Antibody variants against ribosomal silencing factor RsfS

This site on RsfS from Bacillota poses a mixed chemical problem. Aromatic and aliphatic side chains lie beside serines, exposed backbone and charges of both signs, so a binder must cover greasy surface while satisfying the polar groups it takes out of water. All structures and binding outcomes here come from computation, not experiment.

Target: MTSLEQARKIVQVMDSKKAKDIRLIKIEGISSLGDYFVVASASNTTQVKAIADEVEDEMTKLGLEPNRVEGRQSAQWILMDYYDVMVHVFLDEARSFYNLERLWSDAPQLDISDLLTQN

Starting antibody Fv: VH: QVQLVQSGAEVKKPGSSVKVSCKASGGNFDFDRISWVRQAPGQGLEYLGWIVVVFDDTKYNEKFKGRVTITADKSTSTAYMELSSLRSEDTAVYYCARGGEDDDDPDGGFGYWGQGTMVTVSS VL: DVVMTQSPLSLPVTLGQPASISCRSSQSLLQSDGKTYLYWFQQRPGQSPRRLIYKVSNRSSGVPDRFSGSGSGTDFTLKISRVEAEDVGVYYCMQSIGGTLTFGQGTKLEIK

This is the structural model for those sequences.
Amino acid sequence: MTSLEQARKIVQVMDSKKAKDIRLIKIEGISSLGDYFVVASASNTTQVKAIADEVEDEMTKLGLEPNRVEGRQSAQWILMDYYDVMVHVFLDEARSFYNLERLWSDAPQLDISDLLTQN
Amino acid sequence: QVQLVQSGAEVKKPGSSVKVSCKASGGNFDFDRISWVRQAPGQGLEYLGWIVVVFDDTKYNEKFKGRVTITADKSTSTAYMELSSLRSEDTAVYYCARGGEDDDDPDGGFGYWGQGTMVTVSS
Amino acid sequence: DVVMTQSPLSLPVTLGQPASISCRSSQSLLQSDGKTYLYWFQQRPGQSPRRLIYKVSNRSSGVPDRFSGSGSGTDFTLKISRVEAEDVGVYYCMQSIGGTLTFGQGTKLEIK
């Protein structure tokens, strides 16, 4: 399963859990952290945890385990390090505060409209 | 307001190293991308590399790979660029700049530059 | 590496007259997000670079409207509608695709 296929699967899982403002950012050749960032948010910490848990459960079914998971206890910002794919699940307020996407604003954001369902 | 203040001029011998500092104030340093650019006397601008502070994520110009090291100290809000194995052609003004968009530079980065640090490599 | 080529390298201009600086990249600067990562900087004598234009045509805050940028793909232009004495300096284009920066050679603008 390629890093792009993994990233697109994670987007699908996030959308199925009604994550907000899902972004897929290609950082291959730009950042040493991996190939892709997948970023989303939710309005409360229970939903942030639920999104992260579902991502982990679905990736485990595909035989993929994270290198590390950080921030799960507070659920303000959960980082899930899938080696070539960095998964970020934010509480809405934390996403606005950190504004993490701006650090790679010169990196392409991929079209994910085919992966999203309407509300 | 965002400011980048660099360390003072340096005179170095060939084969030595130099470490230039860039102290940030007025912003959120942990979530900054700090880029390093140099300019030899009478010449154009040349990129060295950058660091995204929060992740300690670095990228270097391949021309300088192995000689340049970029680091950051969150506790002092200071980025550093170290260039080793200095040669006379490394004589330049070295600049730091903020390379990412944020609340203080929503227009796409590189709006804030340090004052420059003259490094002279002389035998 | 993306090579950035500026012309002219020297630009003497009469006060009040227009000036135009060309920049060409060795490959397209248009990214898959639909944005084009081309920047223009001004460097006055003895000063740090100052950003004038970001992403082809957007003026930075505090930059006079006599400065404008245009272009697409590989060909870009910086125009000054009426040159003033304070515009003396060197102008650089820069690309930032893929996180690696490259600059044009610079265009030295002088008042004749």

Antibody residues are marked HC (heavy chain) or LC (light chain), and unmarked residues belong to the target. Numbering runs sequentially along each chain. The starting design is the first running best, and each variant is built on and compared with the current one.

Does HC p.Asp57Asn with LC p.Ser96Asn confer improved recognition of the target?

Result: No, predicted recognition worsens. HC Asp57 hydrogen-bonds to Ser31 and Ser32, while LC Ser96 grazes Asp106. The variant cannot be placed reliably, so its contacts are unknown. A neutral amide may suit the target serines less than a carboxylate does, but either edit could be responsible.

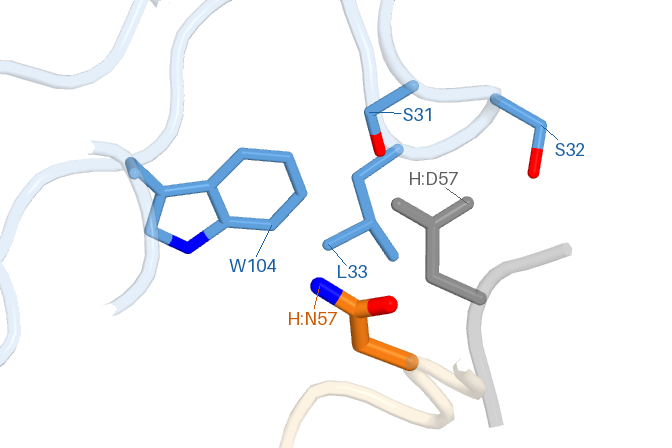
HC p.Asp57Asn beside Ser31, Ser32, Leu33 and Trp104, with the old side chain gray, the new one orange and target residues blue. Only one of the repeated predictions is pictured each time, with dashes for its possible hydrogen bonds; the text goes by what most predictions agree on, which may be fewer bonds.

Is binding preserved, improved, or reduced following LC p.Gly99Met?

Result: Reduced, in the prediction. LC Gly99, in CDR-L3, lies at the fringe of Ile30 and Asp106. With methionine there, no dependable binding arrangement emerges, perhaps because a long side chain lacks room.

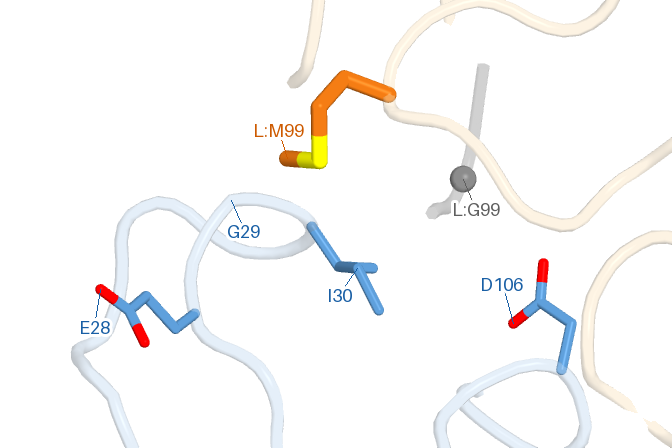
LC p.Gly99Met, overlaid on the earlier pose, near Ile30 and Asp106.

Would the HC p.Gly109Leu variant be a stronger or a weaker candidate for binding?

Result: Far stronger, the prediction suggests, and it becomes the running best. HC Gly109 has no stable target contact, whereas leucine rests against Asp106. Its CDR-H3 neighbours HC Asp107 and HC Gly108 gain hydrogen bonds to Ser105, and LC Asp33 meets Pro108, although LC Tyr37 loses its bond to the Ser105 backbone. Leucine may both fill space and steady the loop.

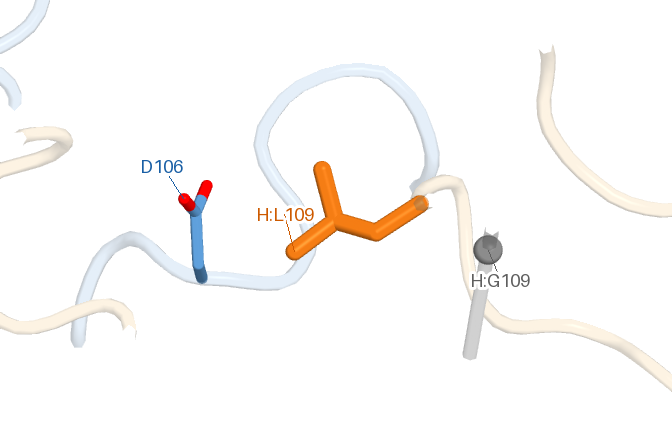
HC p.Gly109Leu beside Asp106.

Is binding better after LC p.Tyr37His, or not?

Result: It is predicted to be worse. Either ring at this CDR-L1 position touches Asp106, but the bonds from HC Asp107 and HC Gly108 to Ser105 disappear, as does a salt bridge from HC Asp32 to Arg102. The larger tyrosine may help support the heavy-chain loops.

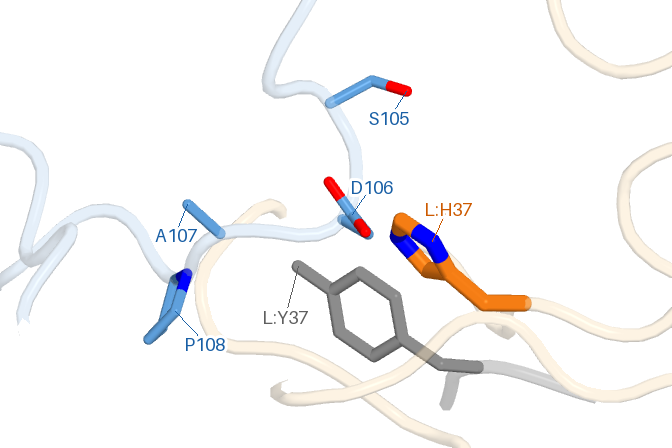
LC p.Tyr37His with Ser105, Asp106, Ala107 and Pro108.

Does HC p.Gly99Tyr with LC p.Ser32Arg improve recognition?

Result: No, modelled recognition worsens. Both original residues only brush the target. The tyrosine packs against Arg102 and Leu103, but the HC Asp32 salt bridge and the HC Gly108 bond to Ser105 are lost. The arginine reaches Leu110 while bringing positive charge near Lys26, so repulsion may contribute.

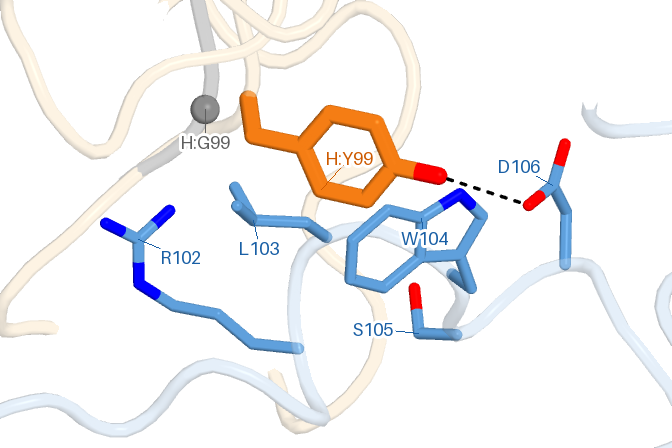
HC p.Gly99Tyr beside the target stretch from Arg102 to Asp106.

Is binding preserved, improved, or reduced following HC p.Asp32Ser and LC p.Ser32Glu?

Result: Improved, as computed, and both edits carry forward. HC Ser32 gives up the salt bridge to Arg102 and only skims Leu103. In CDR-L1, LC Glu32 lies against Leu110 and forms a salt bridge with Lys26. Charge matching would fit both this result and the arginine variant, though neither isolates the position.

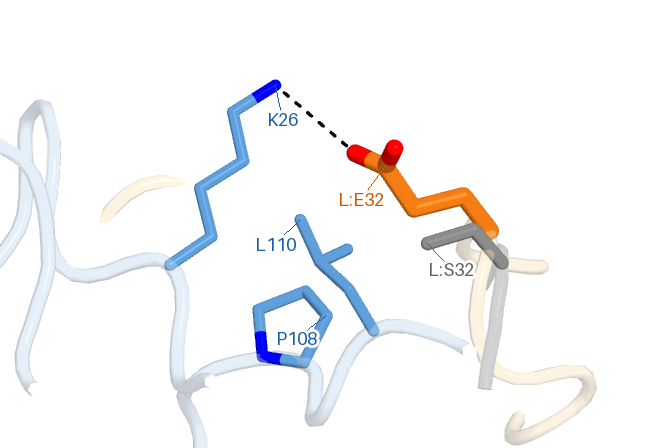
LC p.Ser32Glu with Lys26, Pro108 and Leu110.

Would HC p.Phe31Gly with HC p.Phe110Leu make a stronger or a weaker candidate?

Result: Stronger, by prediction, and this is the new running best. In CDR-H1, glycine surrenders the ring's packing against Trp77, Tyr98 and Leu100. However, HC Val54 now meets Trp77 and Tyr98, and HC Asn28 bonds to the Phe97 backbone. Removing the ring may let neighbours settle closer. HC position 110 has no lasting target contact with either side chain, but could contribute indirectly.

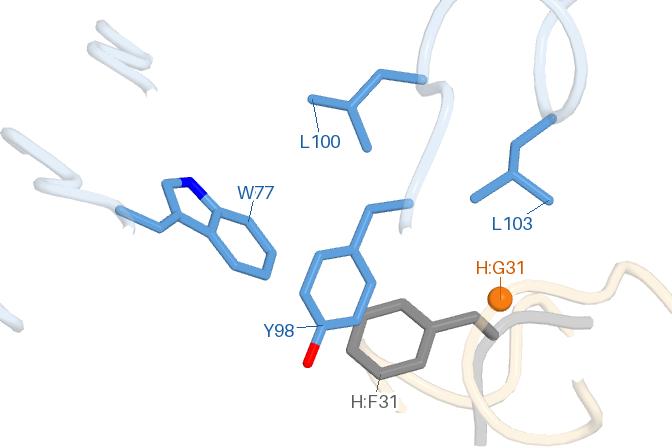
HC p.Phe31Gly with Trp77, Tyr98, Leu100 and Leu103.

Is binding better after HC p.Val52Leu and HC p.Asp57Thr, or not?

Result: No, computed binding is far worse. In CDR-H2, leucine keeps valine's contacts with Leu103 and Trp104. Threonine still touches Leu33 but lacks aspartate's hydrogen bonds to Ser31 and Ser32. Nearby contacts shift too, with Trp104 losing HC Phe55 and gaining HC Trp50. Lost polar bonds, crowding or both may explain the drop.

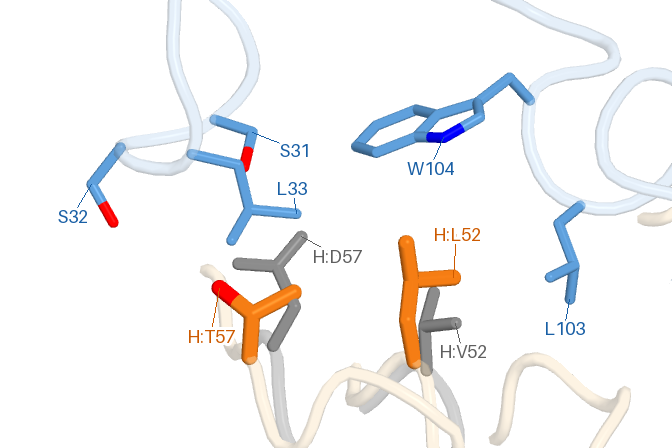
HC p.Val52Leu and HC p.Asp57Thr with Ser31, Ser32, Leu33, Leu103 and Trp104.

Does HC p.Phe55Leu with HC p.Pro106Trp confer improved recognition?

Result: No; predicted recognition is about the same, and the running best stays. HC Phe55 contacts Leu33, Trp77, His88, Leu100 and Trp104, and leucine lets go of His88 and Leu100. In CDR-H3, tryptophan turns proline's glancing contact into packing against Glu101, Arg102 and Ser105. A gain there may offset a loss in CDR-H2.

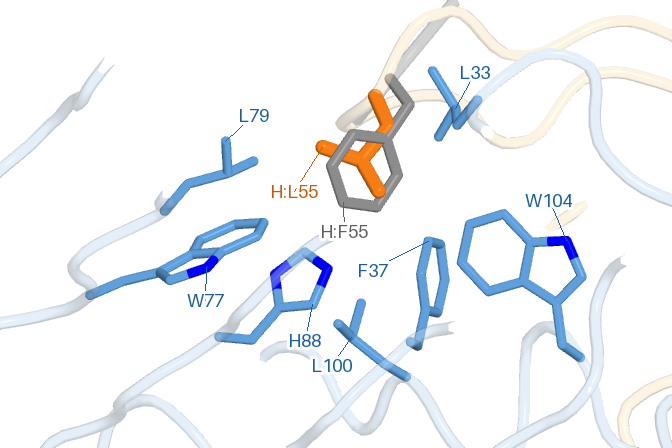
HC p.Phe55Leu among Leu33, Trp77, His88, Leu100 and Trp104.

Is binding preserved, improved, or reduced following HC p.Leu109Phe and LC p.Asp33Glu?

Result: Greatly reduced, as modelled. Phenylalanine still meets Asp106, and glutamate still meets Pro108 and Gln109. However, the bond from LC Asp33 to the Gln109 backbone is gone, and LC Glu32 leaves Pro108. These modest changes do not fully explain so large a fall.

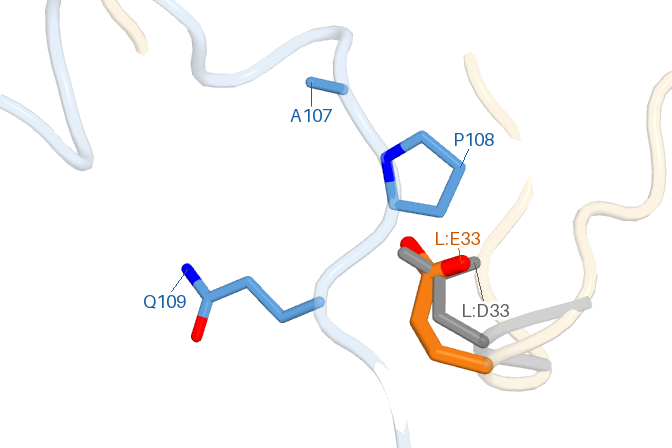
LC p.Asp33Glu with Ala107, Pro108 and Gln109.

Would the HC p.Asp102Gly variant be a stronger or a weaker candidate?

Result: Neither; it is predicted to be roughly equivalent and is not kept. HC Asp102 hardly reaches Arg102. After the edit, both HC Gly102 and HC Asp105 make backbone hydrogen bonds to that arginine. The aspartate side chain seems dispensable, and added bonds need not bring a net gain.

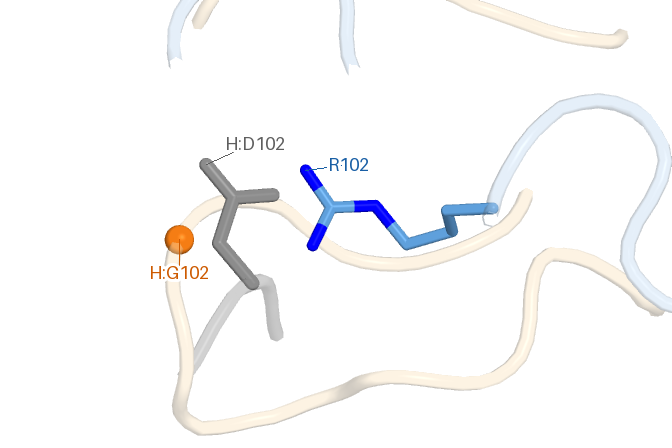
HC p.Asp102Gly beside Arg102.

Is binding better after HC p.Phe55Glu and LC p.Ser96Phe, or not?

Result: It is expected to be far worse. The original residues contact the hydrophobic patch around Trp77 and the acidic Asp106, respectively, and the variant has no trustworthy placement. Burying a carboxylate in that patch is probably costly, and a ring may crowd Asp106.

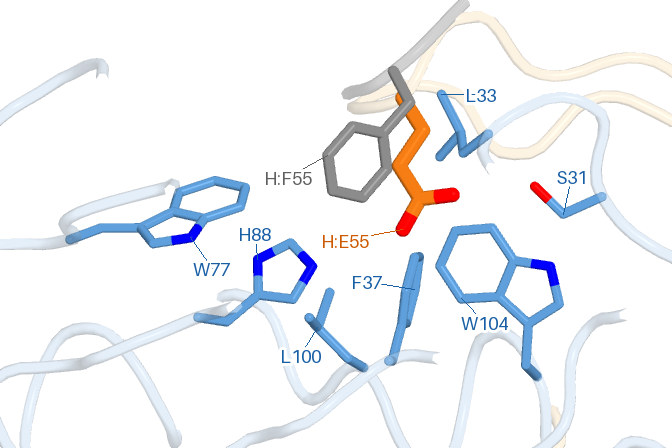
HC p.Phe55Glu, overlaid on the earlier pose, among Leu33, Trp77, His88, Leu100 and Trp104.

Does HC p.Arg33Trp with HC p.Val54Met improve recognition?

Result: No, predicted recognition worsens sharply. HC Arg33, in CDR-H1, forms a salt bridge with Asp106 and bonds to the Leu103 backbone, while HC Val54 sits against Trp77 and Tyr98. The new complex is too uncertain to read. Tryptophan cannot supply the charge pairing, a plausible cause, though methionine may also interfere.

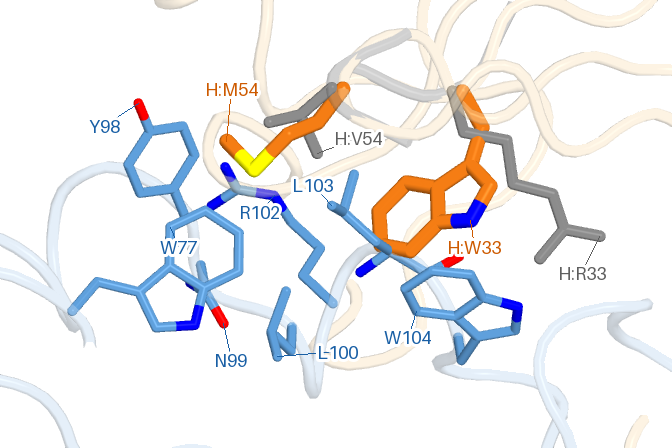
HC p.Arg33Trp and HC p.Val54Met, overlaid on the earlier pose, near Trp77, Tyr98 and Leu103.

Is binding preserved, improved, or reduced following HC p.Phe55Thr and LC p.Asp33Tyr?

Result: Much reduced, by computation. Threonine retains only Leu33 from the ring's partners. Tyrosine exchanges contacts with Pro108 and Gln109, including the backbone hydrogen bond, for Leu110, while LC Glu32 loses its packing against Pro108 and Leu110. Both regions may contribute to the decline.

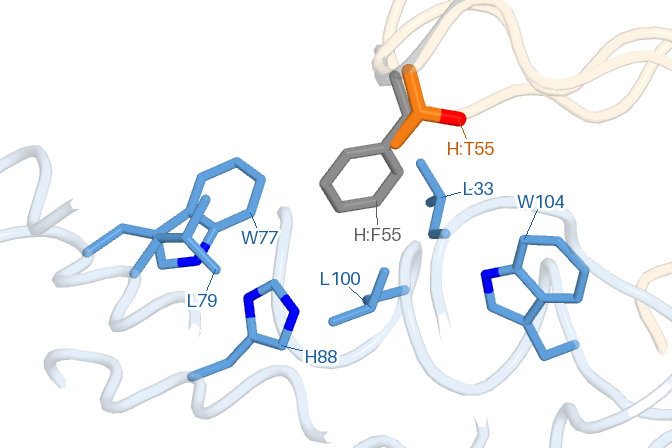
HC p.Phe55Thr with Leu33, Trp77, His88, Leu100 and Trp104.

Would HC p.Arg33His with LC p.Gly98Phe make a stronger or a weaker candidate?

Result: Far weaker, according to the prediction. No reliable complex emerges. Histidine, shorter and mostly neutral, is unlikely to reproduce arginine's bonds to Asp106 and Leu103. LC Gly98 lightly touches Gly29 and Ile30, where a ring might not fit.

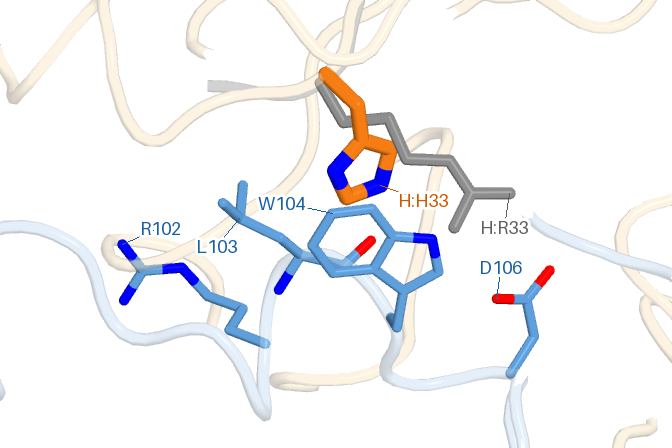
HC p.Arg33His, overlaid on the earlier pose, near Arg102, Leu103, Trp104 and Asp106.

The overall best design carries HC p.Phe31Gly, HC p.Asp32Ser, HC p.Gly109Leu, HC p.Phe110Leu and LC p.Ser32Glu. Its interface is modelled with confidence, and its predicted binding is far better than that of the start.

Final design: VH: QVQLVQSGAEVKKPGSSVKVSCKASGGNFDGSRISWVRQAPGQGLEYLGWIVVVFDDTKYNEKFKGRVTITADKSTSTAYMELSSLRSEDTAVYYCARGGEDDDDPDGLLGYWGQGTMVTVSS VL: DVVMTQSPLSLPVTLGQPASISCRSSQSLLQEDGKTYLYWFQQRPGQSPRRLIYKVSNRSSGVPDRFSGSGSGTDFTLKISRVEAEDVGVYYCMQSIGGTLTFGQGTKLEIK

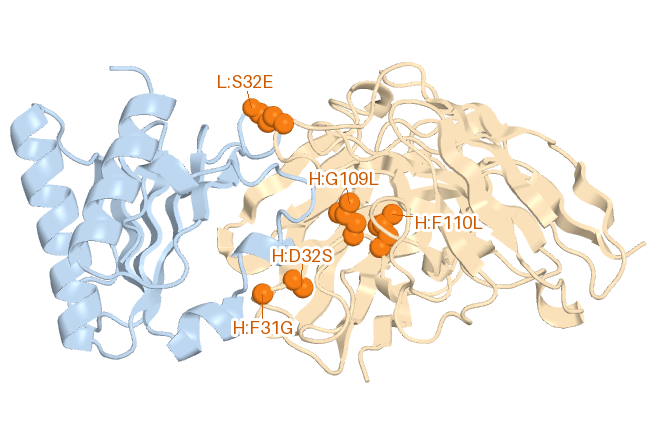
The final complex, with the target pale blue, the antibody pale orange and side chains that differ from the start as orange spheres.

For the patch around Trp77 and Trp104, the predictions favor hydrophobic CDR-H2 side chains: HC Val52, HC Val54 and HC Phe55, with leucine a possible substitute for the last. Beside them, they favor HC Asp57 as a hydrogen-bond partner for Ser31 and Ser32. Around Asp106, they favor the positive charge of HC Arg33 and packing from HC Leu109 and LC Tyr37, these last two supported by single edits. In CDR-L1, they favor acids, with LC Glu32 facing Lys26 and the shorter LC Asp33 bonding to the Gln109 backbone.

The predictions disfavor methionine in place of LC Gly99. With less certainty, because the edits come in pairs, they also argue against polar residues at HC position 55, replacing HC Arg33 or HC Asp57, positive charge near Lys26, and added bulk at LC positions 96 and 98.